# Reading a nanobody interface, one design at a time

The target is methylated-DNA--protein-cysteine methyltransferase from Undibacterium luofuense.

Target sequence: MQKFFSEFSTPVGVLTLVATERALGGVFFERHAHFQGMAKMQRADDLPVFGMLREQLTEYFAGKRSSFSVPLDLSAGTVFQQQVWRLLAEIPYGKTLSYAGLAEKLANPKAVRAVGAANGRNPFSILLPCHRVIASDGRLTGYAGGLENKAFLLKFEASNQQLFAE

Starting nanobody, numbered sequentially rather than by an antibody scheme: QVQLVEYGGGSVQAGGYLRLSCVASGSTSGIILMGWYRQAPGKERELVASIVGPDFIYYADSVKGRFTISRDNAKNTVYLQMNSLKPEDTAVYYCAAVSLSDTPRKYWGQGTQVTVSS

Predicted structure:
């Protein structure tokens, strides 16, 4: 499958958008752990899925959108990673879940370390909210896009949550 | 603690214009988002326009091309230029700000009435 990329300037920096023709393959921060770059990708700023994503990110950073409907291609993940990533979408806007709580939702409470690793490999920053997973004591212990961006997203959502969580 | 005060509301004929301003005071250093909401009688408060940081801007579809939001960070002021006003723009307009200080919260102004007559 040919992969395409584009870029989108946001309050958390320039994001790299990755897709196949029909579905998003990832959203990455400027400095992003585990992202291997764009060497085998063709720039395609006009791809319709990128337009849809830009509109939804614009609404998200306006405080108007709490969840995303852009089609996602999870196939780059292992079966376990895909299970974790799908559960991330269930964490409500403005709320958080511990790594242990996420493992519990998988009905695999002994897999906390593996869940944390899968969370850190989430290629869909913001859209699948790995930033909403934190340590049980409330500490921000890691984030592929950096702790500053994680803190920004969490505080931004907390400030706006009354518009969505009522 | 942030206080928001709106200025510039009033009555105007359809096709006219108004410029709203909102001045933030107090602990303003943590403000990242400023914006305008409106609430017409019997309706929910809706987001009209917002600006995050220096230039990340959102407009509601109903006002695109007619309204312009801008921000003067030195004055902690956000503006809403409203052109080509329609009777359906009649509402109380509220300034809002999102602060990312240690206690994240959203602040609201008292509201200013905008009335557009046919």
């Amino acid at each position: 499958m040919q992969k395409f990329f584009s870029e989108f300037s946001t309050p958390v920096g320039v994001l790299t958008l990755v897709a196949t023709e029909r579905a998003l393959g990832g959203v990455f921060f400027e400095r992003h752990a585990h992202f291997q770059g764009m060497a085998k990708m063709q720039r395609a700023d006009d791809l319709p899925v990128f337009g849809m994503l830009r509109e939804q990110l614009t609404e998200y950073f306006a405080g108007k959108r709490s969840s995303f409907s852009v089609p996602l291609d999870l196939s780059a993940g292992t079966v376990f990673q895909q299970q974790v990533w799908r559960l991330l979408a269930e964490i409500p806007y403005g709320k958080t879940l511990s790594y242990a709580g996420l493992a519990e939702k998988l009905a695999n409470p002994k897999a906390v370390r593996a869940v944390g690793a899968a969370n850190g490999r989430n290629p869909f920053s913001i859209l699948l909210p790995c930033h909403r997973v934190i340590a049980s004591d409330g500490r921000l212990t890691g984030y592929a896009g950096g702790l500053e961006n994680k803190a920004f997203l969490l505080k931004f959502e907390a400030s706006n949550q009354q518009l969505f969580a009522e | 603690q942030v206080q928001l005060v709106e200025y510039g509301g009033g009555s105007v004929q359809a096709g006219g214009y108004l410029r709203l301003s909102c001045v933030a005071s107090g602990s303003t250093s943590g403000i990242i988002l400023m914006g305008w909401y409106r609430q017409a009688p019997g309706k929910e408060r809706e987001l009209v326009a917002s600006i995050v940081g220096p230039d990340f801007i959102y407009y509601a579809d109903s006002v695109k091309g007619r309204f312009t939001i801008s921000r003067d960070n030195a004055k902690n002021t956000v503006y809403l230029q409203m052109n080509s006003l329609k009777p359906e723009d009649t509402a109380v307009y509220y300034c809002a700000a999102v602060s990312l200080s240690d206690t994240p919260r959203k602040y609201w102004g008292q509201g200013t009435q905008v009335t557009v007559s046919s």

All structures and effects on binding here are computed predictions, presumably reasonable guesses, and none is measured.

## Design 1

The nanobody receives two replacements, L to Y at position 33 in CDR1 and F to Y at position 56 in CDR2. The pair is predicted to impair binding greatly.

Originally, L33 rests against target A62 and F156, while F56 lies against target F8, S9, T10, P11, T58 and F61. A tyrosine hydroxyl may be costly to bury in that partly aromatic patch, but the variant cannot be placed reliably, and either replacement could be responsible. The starting nanobody remains the incumbent, the best design so far.

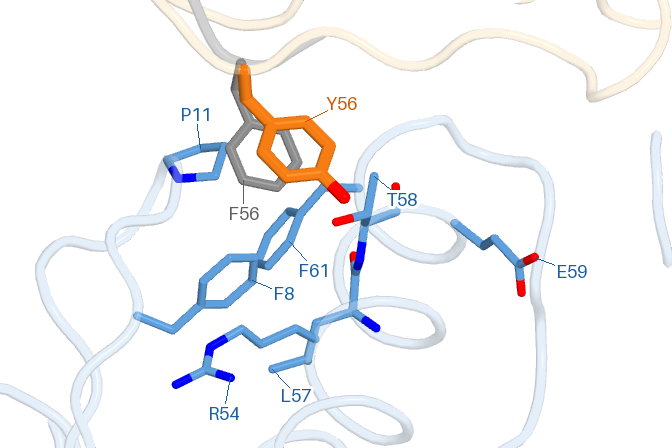
F to Y at position 56 is overlaid on the earlier pose near target F8, P11 and F61, with the old side chain gray, the new one orange and target residues blue. Throughout, dashed lines are the polar contacts of just the one model drawn; the text counts only contacts that most of the models share.

## Design 2

V to A at position 98, in CDR3, is computed to be favorable, and this design becomes the incumbent.

Valine only grazes target S159 and N160, and alanine grazes S159. Meanwhile, binder P104 gains contact with target A158, so the smaller side chain may help indirectly by letting the loop settle against the target helix.

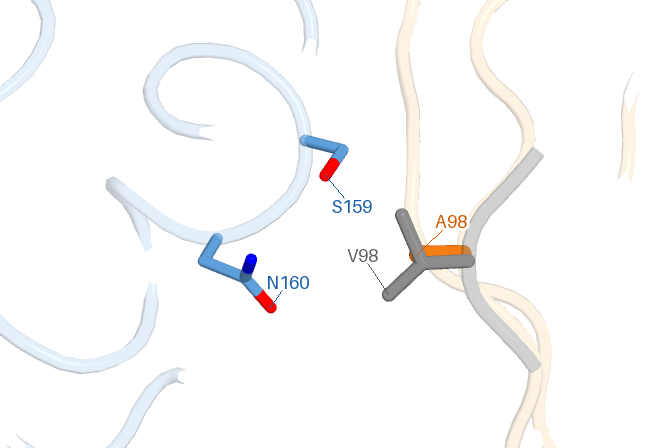
V to A at position 98 is shown beside target S159 and N160.

## Design 3

With L to Q at position 33 and K to R at position 106 in CDR3, the modelled interaction gets stronger. Both are carried forward.

Q33 keeps leucine's contact with target F156, and its amide adds hydrogen bonds to the backbone of target F61 and A62. R106, like the lysine, hydrogen-bonds to target N160 and leans on target L163. The new backbone bonds are a plausible explanation, although neither replacement is tested alone.

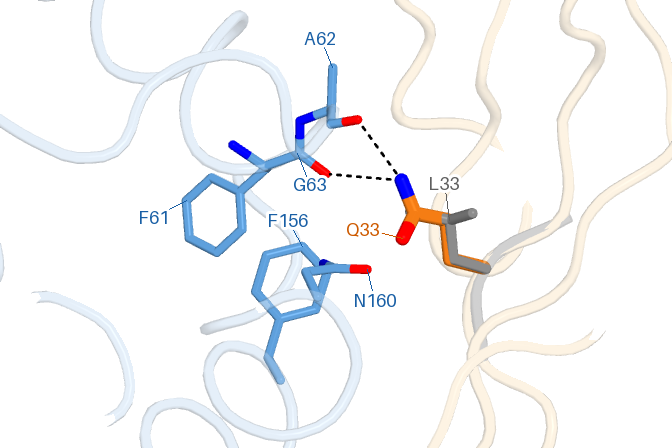
L to Q at position 33 appears with target F61, A62 and F156.

## Design 4

This design combines I to L at position 32 in CDR1 with A to Q at position 98 and S to H at position 99 in CDR3. It is computed to be highly unfavorable.

In the incumbent, I32 meets target F152, while A98 and S99 skim target S159. Two larger side chains might crowd the helix, but no dependable bound structure emerges to check this.

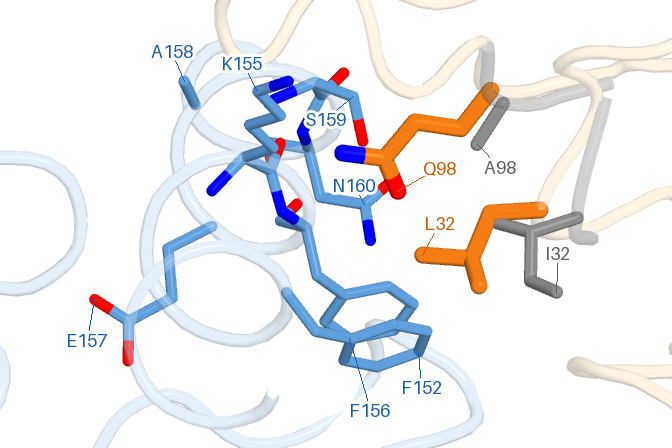
I to L at position 32 and A to Q at position 98 are laid onto the earlier pose near target F152, S159 and N160.

## Design 5

The replacements are S to T at position 50 in CDR2, F to Q at position 56 and R to K at position 106. The modelled interaction gets much weaker.

S50 sits against target A62, where an extra methyl group may not fit, and glutamine lacks the broad ring of F56. Lysine at 106 has already served in earlier incumbents, so suspicion falls mainly on the other two, though the new contacts are uncertain.

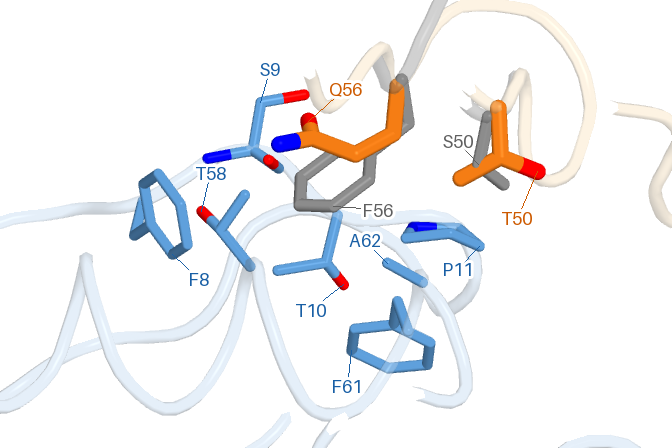
F to Q at position 56 and S to T at position 50 are overlaid on the earlier pose by target F8, P11, F61 and A62.

## Design 6

S to V at position 50 and I to V at position 57 in CDR2 accompany R to Y at position 105 in CDR3. Together they are predicted to impair binding severely.

Beforehand, I57 only brushes target T58, and R105 target S159. Like threonine, valine at 50 puts a branched side chain beside target A62. Crowding is again possible, but the variant's placement is too uncertain to tell.

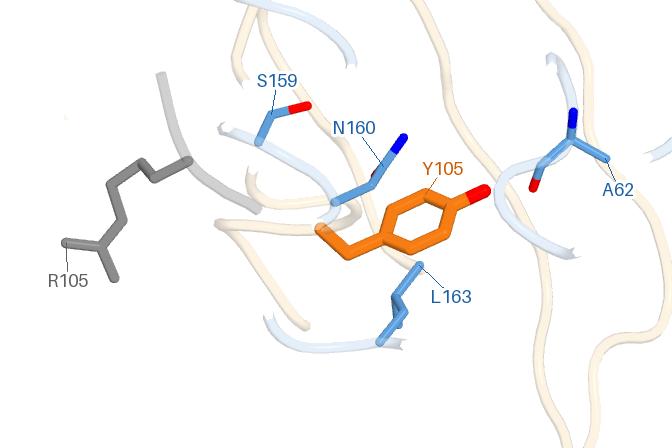
R to Y at position 105 is laid onto the earlier pose with target S159, N160 and L163.

## Design 7

A to V at position 98, a lone reversion, is computed to be unfavorable, so alanine stays.

Both side chains make only glancing contact with target S159 and N160. The differences lie elsewhere: binder P104 loses target A158, and binder I32 shifts from target F152 to F156. As in design 2, position 98 seems to influence how its neighbors sit.

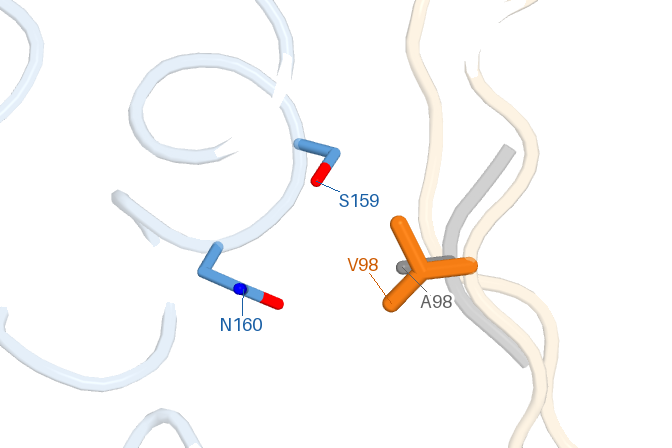
A to V at position 98 is drawn next to target S159 and N160.

## Design 8

Next come I to L at position 57 and Y to V at position 58 in CDR2, with L to I at position 100 in CDR3. The modelled interaction becomes far weaker.

Binder Y58 spans target T58, A62 and K64, whereas the shorter valine misses K64. L100 touches target F152 and K155, but isoleucine keeps only K155. Position 57 loses its faint contact with target T58. All three new residues are hydrophobic, which suggests that reach and shape matter too.

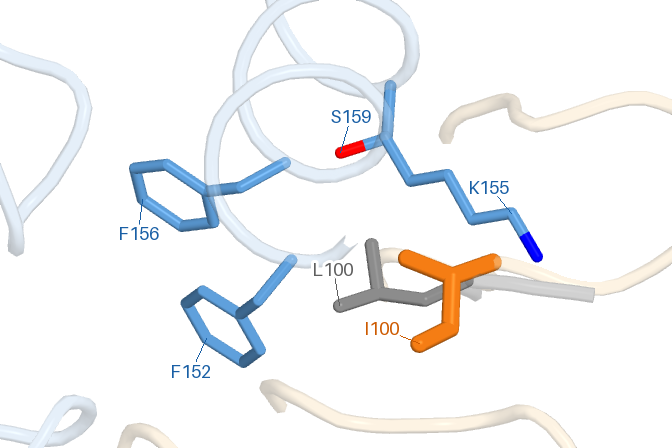
L to I at position 100 is shown with target F152, K155 and F156.

## Design 9

P to D at position 104, in CDR3, is predicted to impair binding greatly.

Proline lies along target K155, A158 and S159; aspartate instead makes a backbone hydrogen bond with target Q162. Binder T103 takes up contact with K155 and A158, and binder Q33 bonds to target N160, but framework W108 loses target L163. The new bonds apparently cannot make up for proline's packing or its restraint of the loop.

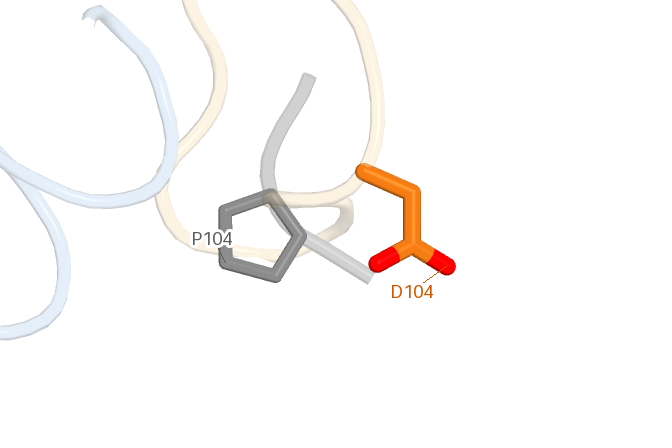
P to D at position 104 is shown with the old binder laid onto the new pose.

## Design 10

Pairing I to W at position 32 with F to N at position 56 is computed to be very unfavorable.

Tryptophan adds considerable bulk where I32 meets target F152, and asparagine offers a small polar group to the patch around target F8 and F61. Either could be disruptive, and the prediction finds no convincing bound arrangement.

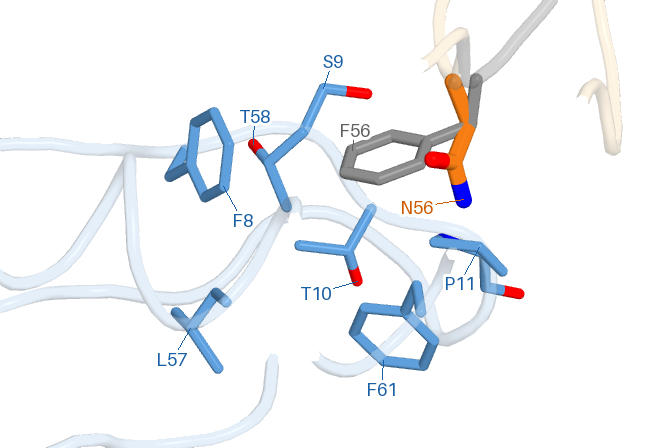
F to N at position 56 is overlaid on the earlier pose near target F8, P11 and F61.

## Design 11

This design makes Q to Y at position 33, P to A at position 54 in CDR2 and A to V at position 98. It is predicted to improve binding and becomes the incumbent.

Y33 keeps a hydrogen bond to the backbone of target A62 and rests against that residue, giving up glutamine's contacts with target F61 and F156. Position 54 has no consistent target contact before or after. V98 now presses against target S159, while binder P104 loses target A158 and S159.

The contacts do not clearly explain the gain. Valine at 98 is unfavorable alone in design 7, so its partners here may either change its effect or outweigh it.

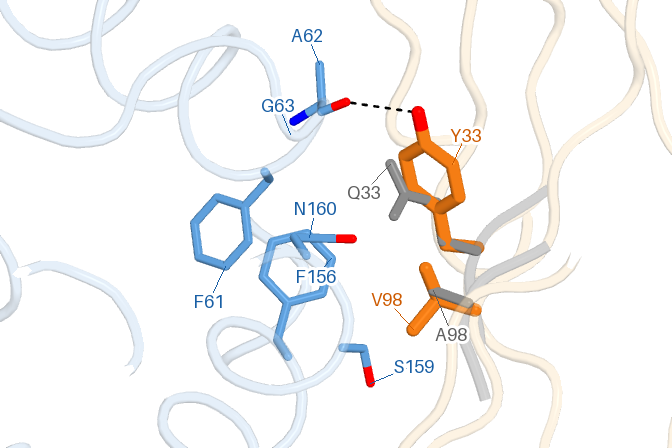
Q to Y at position 33 and A to V at position 98 appear with target F61, A62, F156 and S159.

## Design 12

After Y to I at position 33, F to A at position 56 and P to R at position 104, the modelled interaction gets much weaker.

Isoleucine cannot supply tyrosine's hydrogen bond to target A62, alanine removes the ring at 56, and arginine brings a positive charge to where proline meets target K155. These remain possible causes, since the variant has no reliable placement.

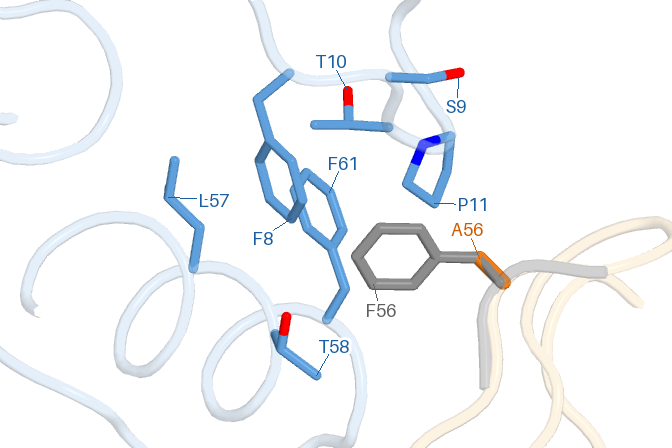
F to A at position 56 is laid onto the earlier pose beside target F8, P11 and F61.

## Design 13

F to Y at position 56, Y to K at position 58 and V to L at position 98 are together computed to be strongly unfavorable.

The new contacts are unresolved. The hydroxyl at 56 recurs from design 1, lysine at 58 may be repelled by target K64, and leucine adds bulk beside target S159.

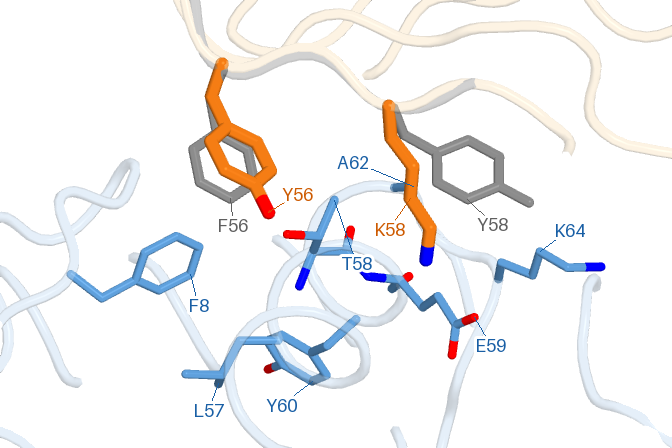
F to Y at position 56 and Y to K at position 58 are overlaid on the earlier pose near target F8, T58, A62 and K64.

## Design 14

Y to N at position 58 and L to W at position 100 are predicted to impair binding sharply.

Asparagine is probably too short to cover target T58, A62 and K64 as tyrosine does, and tryptophan may overfill leucine's place against target F152 and K155. No trustworthy complex is available to separate these ideas.

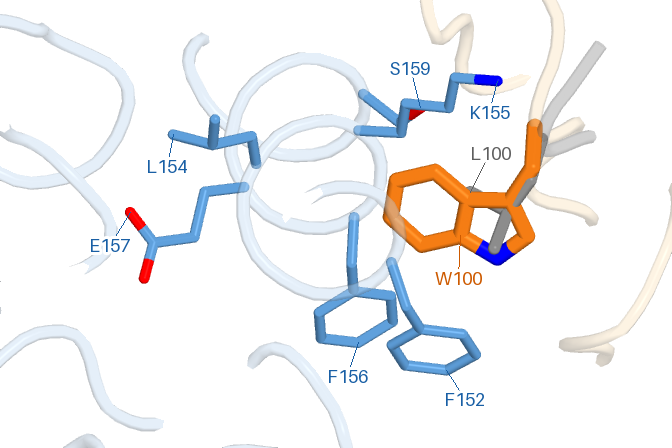
L to W at position 100 is laid onto the earlier pose with target F152, K155 and F156.

## Design 15

With P to N at position 104 alone, the modelled interaction gets far weaker, and the incumbent stands.

Here proline contacts only target K155, yet the asparagine variant cannot be positioned with confidence. Together with design 9, this suggests that proline's role includes shaping CDR3.

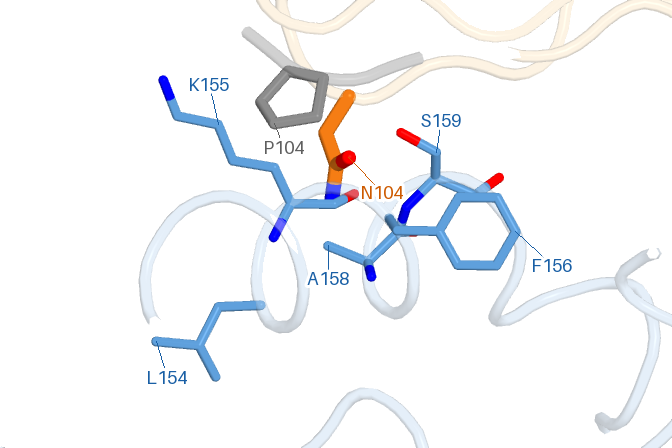
P to N at position 104 is overlaid on the earlier pose near target K155, A158 and S159.

## What this target wants from a binder

Design 11 is the best overall, with a confidently modelled interface and much stronger predicted binding than the start. Its net replacements are L to Y at position 33, P to A at position 54 and K to R at position 106.

Final sequence: QVQLVEYGGGSVQAGGYLRLSCVASGSTSGIIYMGWYRQAPGKERELVASIVGADFIYYADSVKGRFTISRDNAKNTVYLQMNSLKPEDTAVYYCAAVSLSDTPRRYWGQGTQVTVSS

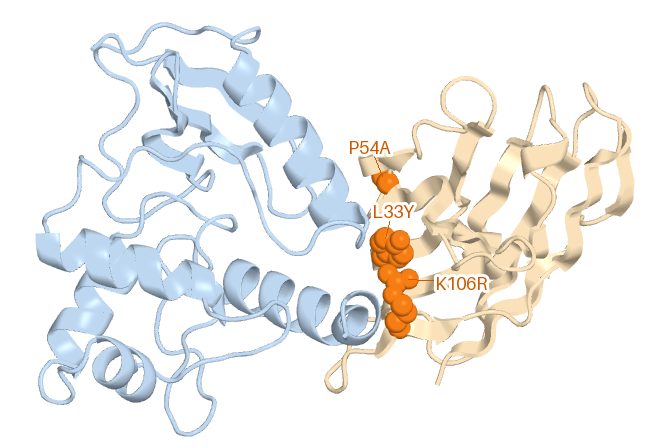
The whole final complex shows the target in pale blue, the binder in pale orange and the side chains that differ from the start as orange spheres.

The predictions favor aromatic coverage of target residues 8 to 11 and 58 to 64. Binder F56 and Y58 provide it, supported by binder V52 on target P11 and framework L47 on target A62. At binder position 33, both retained replacements, glutamine and then tyrosine, hydrogen-bond to the target backbone.

Along the target's helical stretch from F152 to L163, they favor aliphatic binder residues at 32 and 100, a compact one at 98 and proline at 104. Binder R105 adds a backbone hydrogen bond with target S159, the long polar R106 bonds to target N160, and both R106 and binder W108 cover target L163.

The clearest things to avoid are aspartate and asparagine at binder position 104, each very unfavorable alone in the predictions. Every design that replaces binder I32, S50, F56, Y58 or L100 also has much weaker predicted binding, although those replacements always come with others, so their individual costs remain uncertain.